Substitutions in a minibinder against the probable RNA polymerase delta subunit of Mycoplasma pneumoniae

The binder covered a broad, mostly helical surface of the probable DNA-directed RNA polymerase subunit delta from Mycoplasma pneumoniae, where aromatic and aliphatic patches lay among charged side chains. All structures and effects on binding described here came from computation, not experiment.

Target sequence: MQVEYLDLISQAKEIAETQFKAEPFSFDAIWKEVVKHFKISKQDEPNLISRFYQDFLEDPNFVYLGERNWKLRDFMKFDEWNKISQAMFVTKEIFEEGYEDLSNKKKENEEEVNDFIMGNDGDDNSTGDEIVQGLINDFRDDNQ

Starting binder, 93 residues: SLTREEKLAGLMRVIKLLSIFADAKTEKEKNNAKSAIAKTLAAYFSDSVKRLVMKLVDQDDPEKVRKLINQLLNLAISISGKSPAELMFKYMN

Backbone model:
Amino acid sequence: MQVEYLDLISQAKEIAETQFKAEPFSFDAIWKEVVKHFKISKQDEPNLISRFYQDFLEDPNFVYLGERNWKLRDFMKFDEWNKISQAMFVTKEIFEEGYEDLSNKKKENEEEVNDFIMGNDGDDNSTGDEIVQGLINDFRDDNQ
Amino acid sequence: SLTREEKLAGLMRVIKLLSIFADAKTEKEKNNAKSAIAKTLAAYFSDSVKRLVMKLVDQDDPEKVRKLINQLLNLAISISGKSPAELMFKYMN
């Protein structure tokens, strides 16, 4: 009974629906309201906040907007999905030029060797390629 | 065994969690995101994929994580034929 009474994620959904609505919110902001609603003691917070955060990350009703901001799915507008894709993800052909454009532009080195670096022995290129290949293998239909 | 649709949902969840991890500012946030990433990979993909992703995540280098995110999103686009916005709308749960 007490476990059912402390359904933190259901209360977070109600708080977001009634108080934040269409306004983006941080995890800290919604946690503060959950703590207030259930009168969670400071002694209990450390144990509860981690479980709540894990549930929060996995809940399909909370959309991550980037930069530590969240919003309820029901308040998302169509153009906001486009904004998230532009803010968080870059659309590129993975097999042509994806690696060089990700992050190295701020360096003053200006080596200019990075356009078609294949065989770069840097750990990030090798590991990323192995991950992609492993995923391709996992996506194969071998459950026939 | 998982369908292609379920694996694609899993891939999009990993992309979301990697983005949260890359933006995280506290050790608690990072550790919780790492846990969720590992759990999701275990549910949807092989142990070898899980080990490789977690090896990269454990380096705690947001730039490498964002690079991986782009590689995975391009893979999701290639597999599904959908735009990033369509993938996020359908699978970002």

Binder helices 1 and 2 lay against target Y53, L57, Y64 and W70. Helices 3 and 4 followed the target helix spanning D124 to F139, and helix 5 met target W81, S85 and F89. Each trial was compared with the baseline, the best design up to that point.

Trial 1. E63K with N74K slightly outperformed the starting design in silico and became the baseline. Both lay in helix 4, where position 63 made no lasting target contact with either side chain. N74 had only grazed target I94, whereas lysine lay against I94, F116 and I117. Its longer carbon chain may have helped, although neither substitution was tested alone.

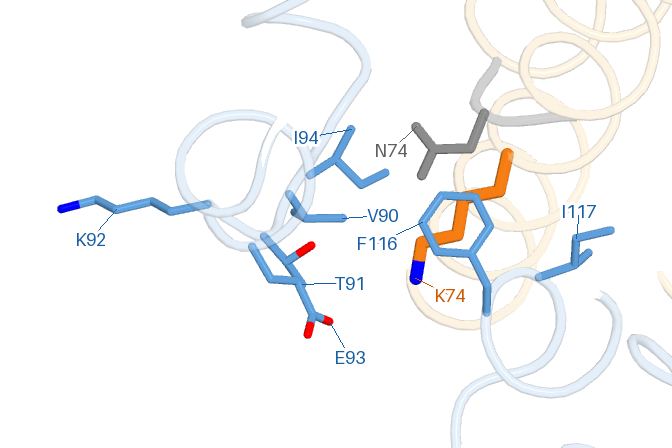
N74K near target I94, F116 and I117, with the old side chain in gray, the new one in orange and target residues in blue. Throughout, dashed lines are the polar contacts of just the one model drawn; the description keeps to bonds found in a majority of the models.

Trial 2. K25E, F89Y and N93S together were predicted to be harmless, and the baseline stood. In a loop, E25 formed a salt bridge with target R68. Y89 in helix 5 kept phenylalanine's contact with target W81 and its backbone hydrogen bond to R73, while terminal residue 93 shifted from target P60 to R73. The new charge pair brought no evident net benefit.

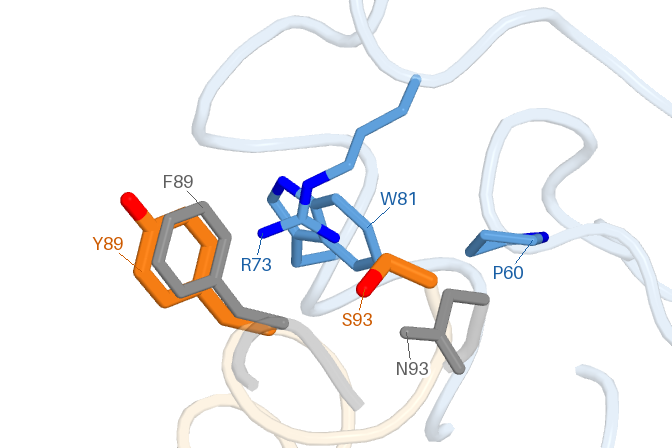
F89Y and N93S beside target P60, R73 and W81.

Trial 3. K16I with V53M matched the baseline in silico and was not kept. In helix 1, isoleucine gave up lysine's hydrogen bond to the target L57 backbone and its contact with W70, meeting target M88 instead, perhaps an even trade. In helix 3, M53 touched target I131 as valine had.

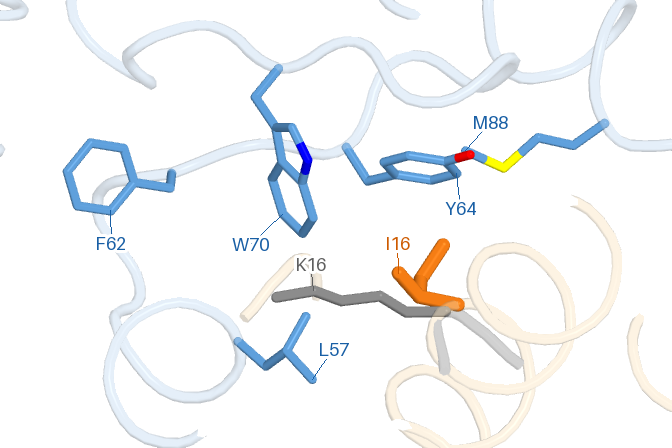
K16I with target L57, W70 and M88.

Trial 4. A33I with N93S was predicted to be helpful, and both were carried forward. A33 in helix 2 had scarcely reached target Y53, but the larger isoleucine packed against it, and neighboring binder N32 gained a hydrogen bond to target Q54. S93 touched target R73 as well as P60. Better nonpolar coverage of Y53 seemed the likelier cause, since N93S had also been part of a neutral combination.

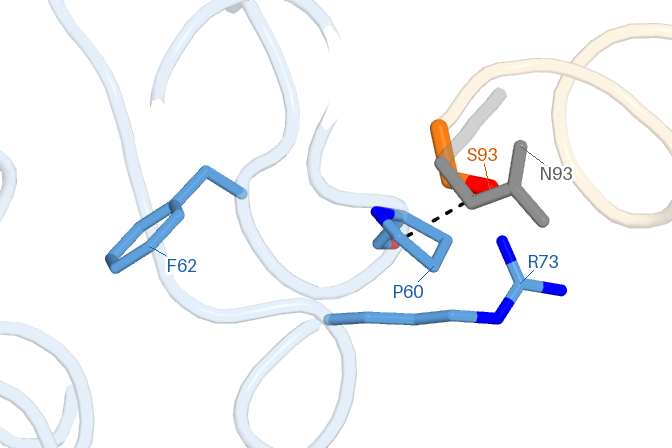
N93S beside target P60, F62 and R73.

Trial 5. K25E with L73M made no appreciable predicted difference and was set aside. E25 replaced a close pairing of positive charges with a salt bridge to target R68. M73 in helix 4 kept contact with target F89 and added I94. These apparently favorable contacts did not explain the flat result.

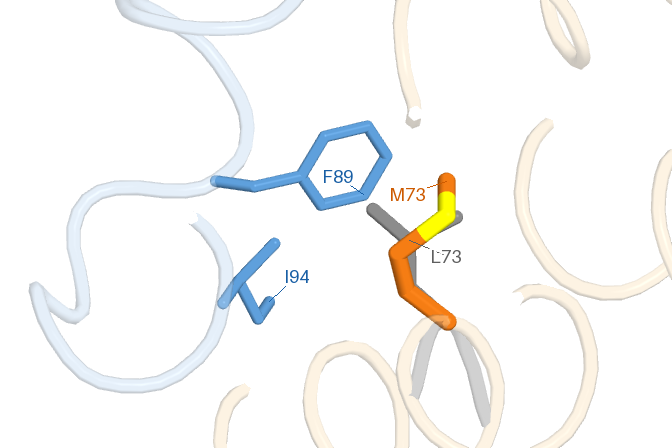
L73M near target F89 and I94.

Trial 6. K28M, K74N and F89Y outperformed the baseline in silico and were all retained. K28 in helix 2 had only skimmed the target, whereas methionine rested on target I49, S50 and Y53, plausibly suiting this partly nonpolar patch. Restoring N74 removed a salt bridge to target E93 and contacts with I94, F116 and I117, while binder Y89 preserved the existing contacts. M28 offered the simplest explanation, but its effect was not isolated.

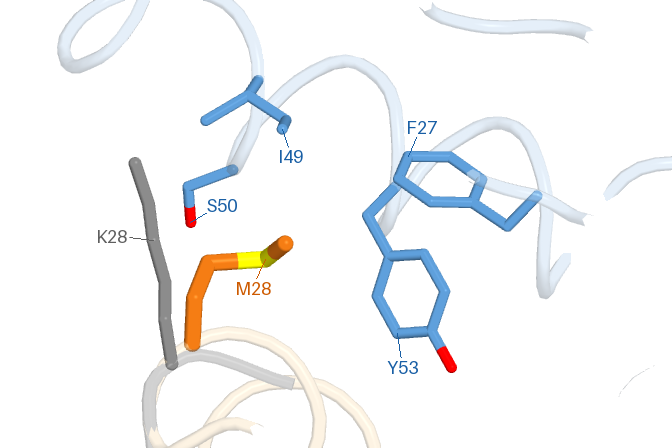
K28M with target I49, S50 and Y53, the old binder superimposed on the new pose.

Trial 7. N32L with Y89R was predicted to be harmless but was not adopted. In helix 2, leucine exchanged a hydrogen bond to target S50 for packing against S50 and Q54, still touching Y53. R89 kept its predecessor's contacts and added target F78. Binder M28 lost target S50 and Y53, so gains and losses may have cancelled.

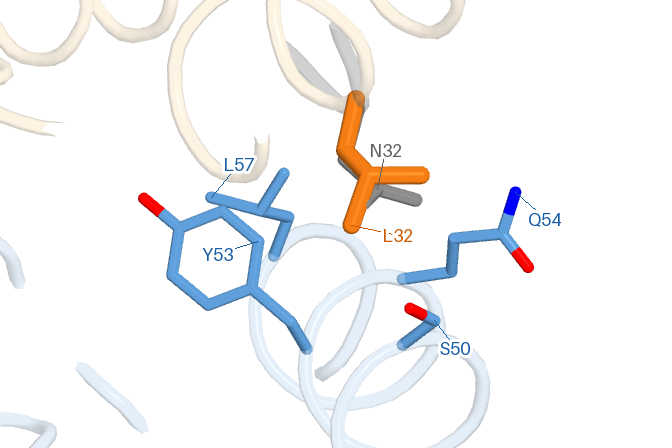
N32L among target S50, Y53, Q54 and L57.

Trial 8. I33W, N74A and M88I underperformed by a wide margin in silico and were discarded. W33 still met target Y53 and L57, and A74 made only glancing contacts. In helix 5, I88 lost target W81 and M88, kept I84 and S85, and gained target F89. The bulky tryptophan or the shorter, branched isoleucine may have fitted poorly, but their effects could not be separated.

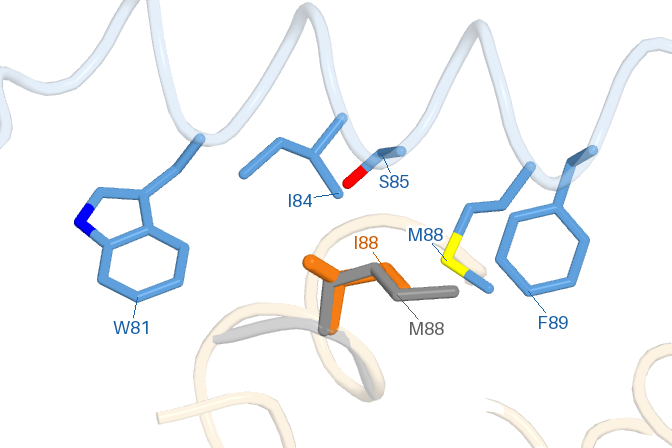
M88I with target W81, I84, S85, M88 and F89, the old binder overlaid on the new pose.

Trial 9. R66S with Y89L was neutral in silico, leaving the baseline in place. Position 66 in helix 4 had no persistent target partner before or after. L89 still touched target W81 and kept the hydrogen bond to R73, which used the binder backbone and so needed no particular side chain.

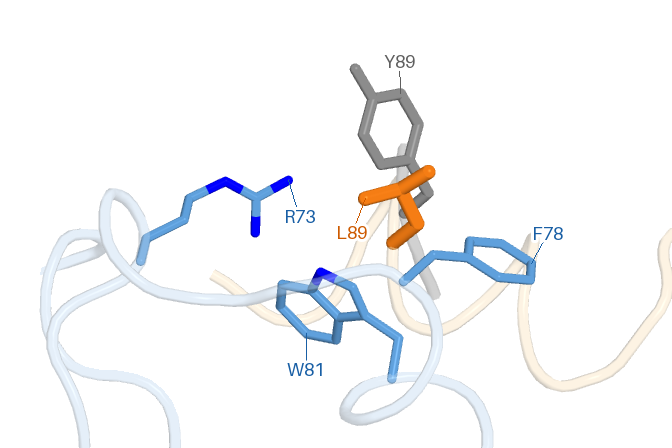
Y89L beside target R73, F78 and W81.

Trial 10. L72M with I77V, both in helix 4, was predicted to be harmless and was not retained. Methionine settled against target L135, which leucine had only brushed, and V77 maintained contact with target F89. Both substitutions preserved nonpolar character, consistent with the unchanged outcome.

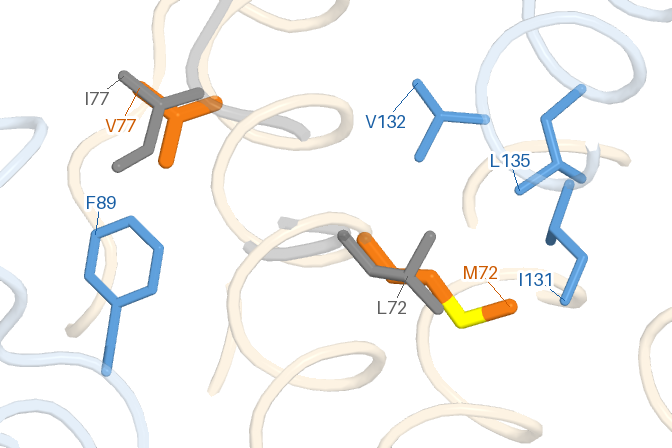
L72M and I77V with target F89, I131, V132 and L135.

Trial 11. D23F with Y89Q was predicted to be harmful and was dropped. D23 in helix 1 had formed hydrogen bonds with target Y64 and the E67 backbone. Phenylalanine's ring could make neither and simply lay against E67, while the backbone bond to target R68 survived. Q89 kept target R73 and W81, making the lost aspartate bonds the more probable cause.

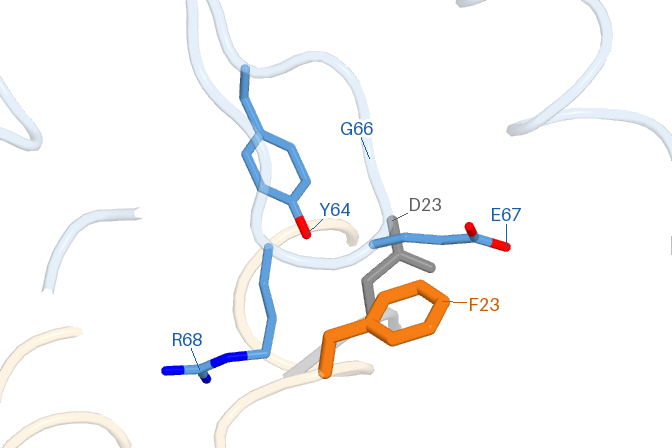
D23F near target Y64, E67 and R68.

Trial 12. I15Y with Q59H performed on a par with the baseline in silico and did not replace it. Y15 in helix 1 touched target M88 as isoleucine had, suggesting room for a ring. H59 in helix 3 made slight contact with target D124, where glutamine had no stable partner.

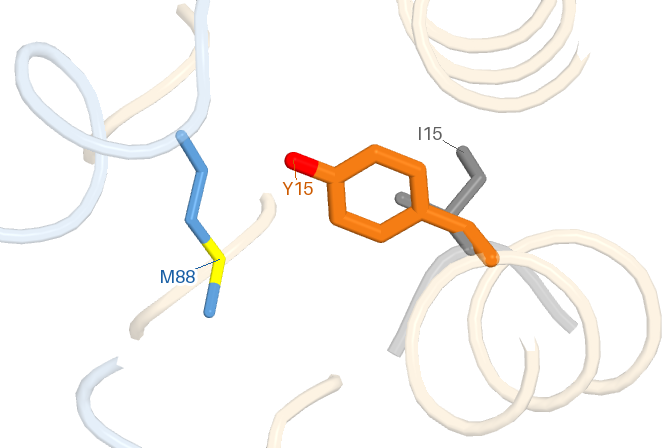
I15Y beside target M88.

Trial 13. K7T, I15F and P62K were together predicted to be harmless, and none was kept. T7 in helix 1 retained target F139 but lost lysine's packing on D138 and its hydrogen bond to that residue's backbone. F15 still met target M88, and position 62 in helix 4 stayed off the interface. New contacts between binder L2 and target Q144 may have offset the loss.

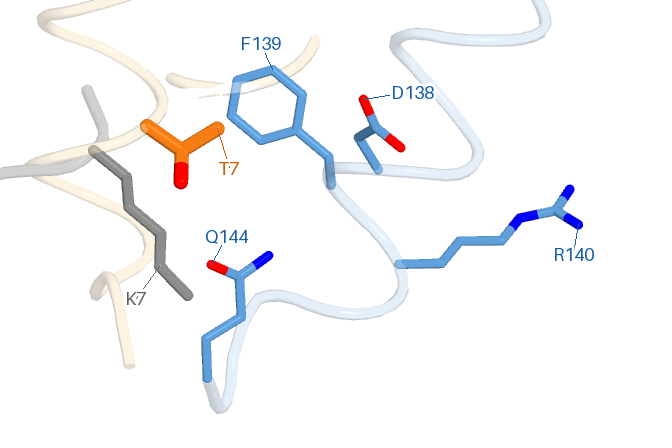
K7T with target D138, F139, R140 and Q144.

Trial 14. S19M with E29Y underperformed in silico and was rejected. M19 in helix 1 packed against target Y64 and M88, which serine had hardly reached. Y29 in helix 2 kept target Y53 and added F27 and D28, hydrogen bonding to the latter, but lost the salt bridge to R68. Binder M28 also lost target S50 and Y53. These losses may have outweighed the added packing.

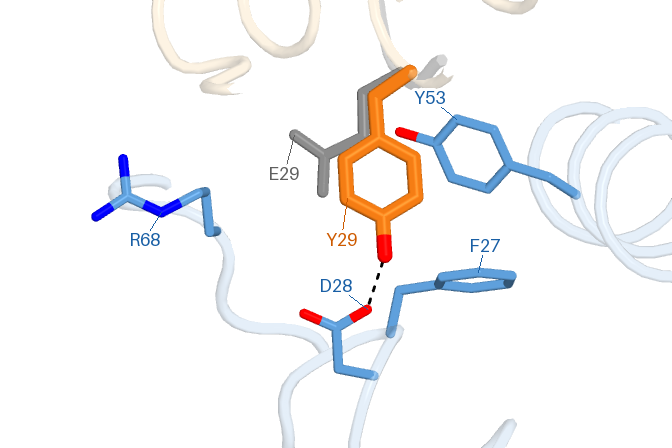
E29Y among target F27, D28, Y53 and R68.

The best design came from trial 6 and far outperformed the start in silico, with a confidently predicted interface. It carried K28M, A33I, E63K, F89Y and N93S.

Final binder: SLTREEKLAGLMRVIKLLSIFADAKTEMEKNNIKSAIAKTLAAYFSDSVKRLVMKLVDQDDPKKVRKLINQLLNLAISISGKSPAELMYKYMS

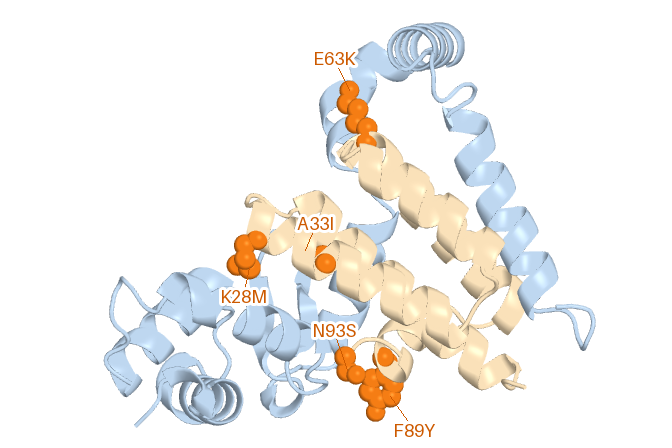
The final complex, with the target in pale blue, the binder in pale orange and side chains differing from the start as orange spheres.

Overall, the predictions favored medium-sized nonpolar side chains at binder positions 28 and 33, covering target I49, Y53 and L57. Nearby, they favored keeping binder D23 for hydrogen bonds to target Y64 and E67, and binder E29 for pairing with target R68. These preferences were inferred from combined substitutions. Untested nonpolar residues carried much of the remaining modelled interface: binder I20 on target L57, Y64 and W70, and binder L11, F45, V49, L68, L75 and I79 along target I131, L135 and F139. Binder position 15 accepted aliphatic or aromatic side chains, and position 89 tolerated phenylalanine, tyrosine, leucine and arginine. The predictions argued against replacing the acids at binder 23 and 29 with aromatic rings, and most strongly against combining W33, A74 and I88 in the binder.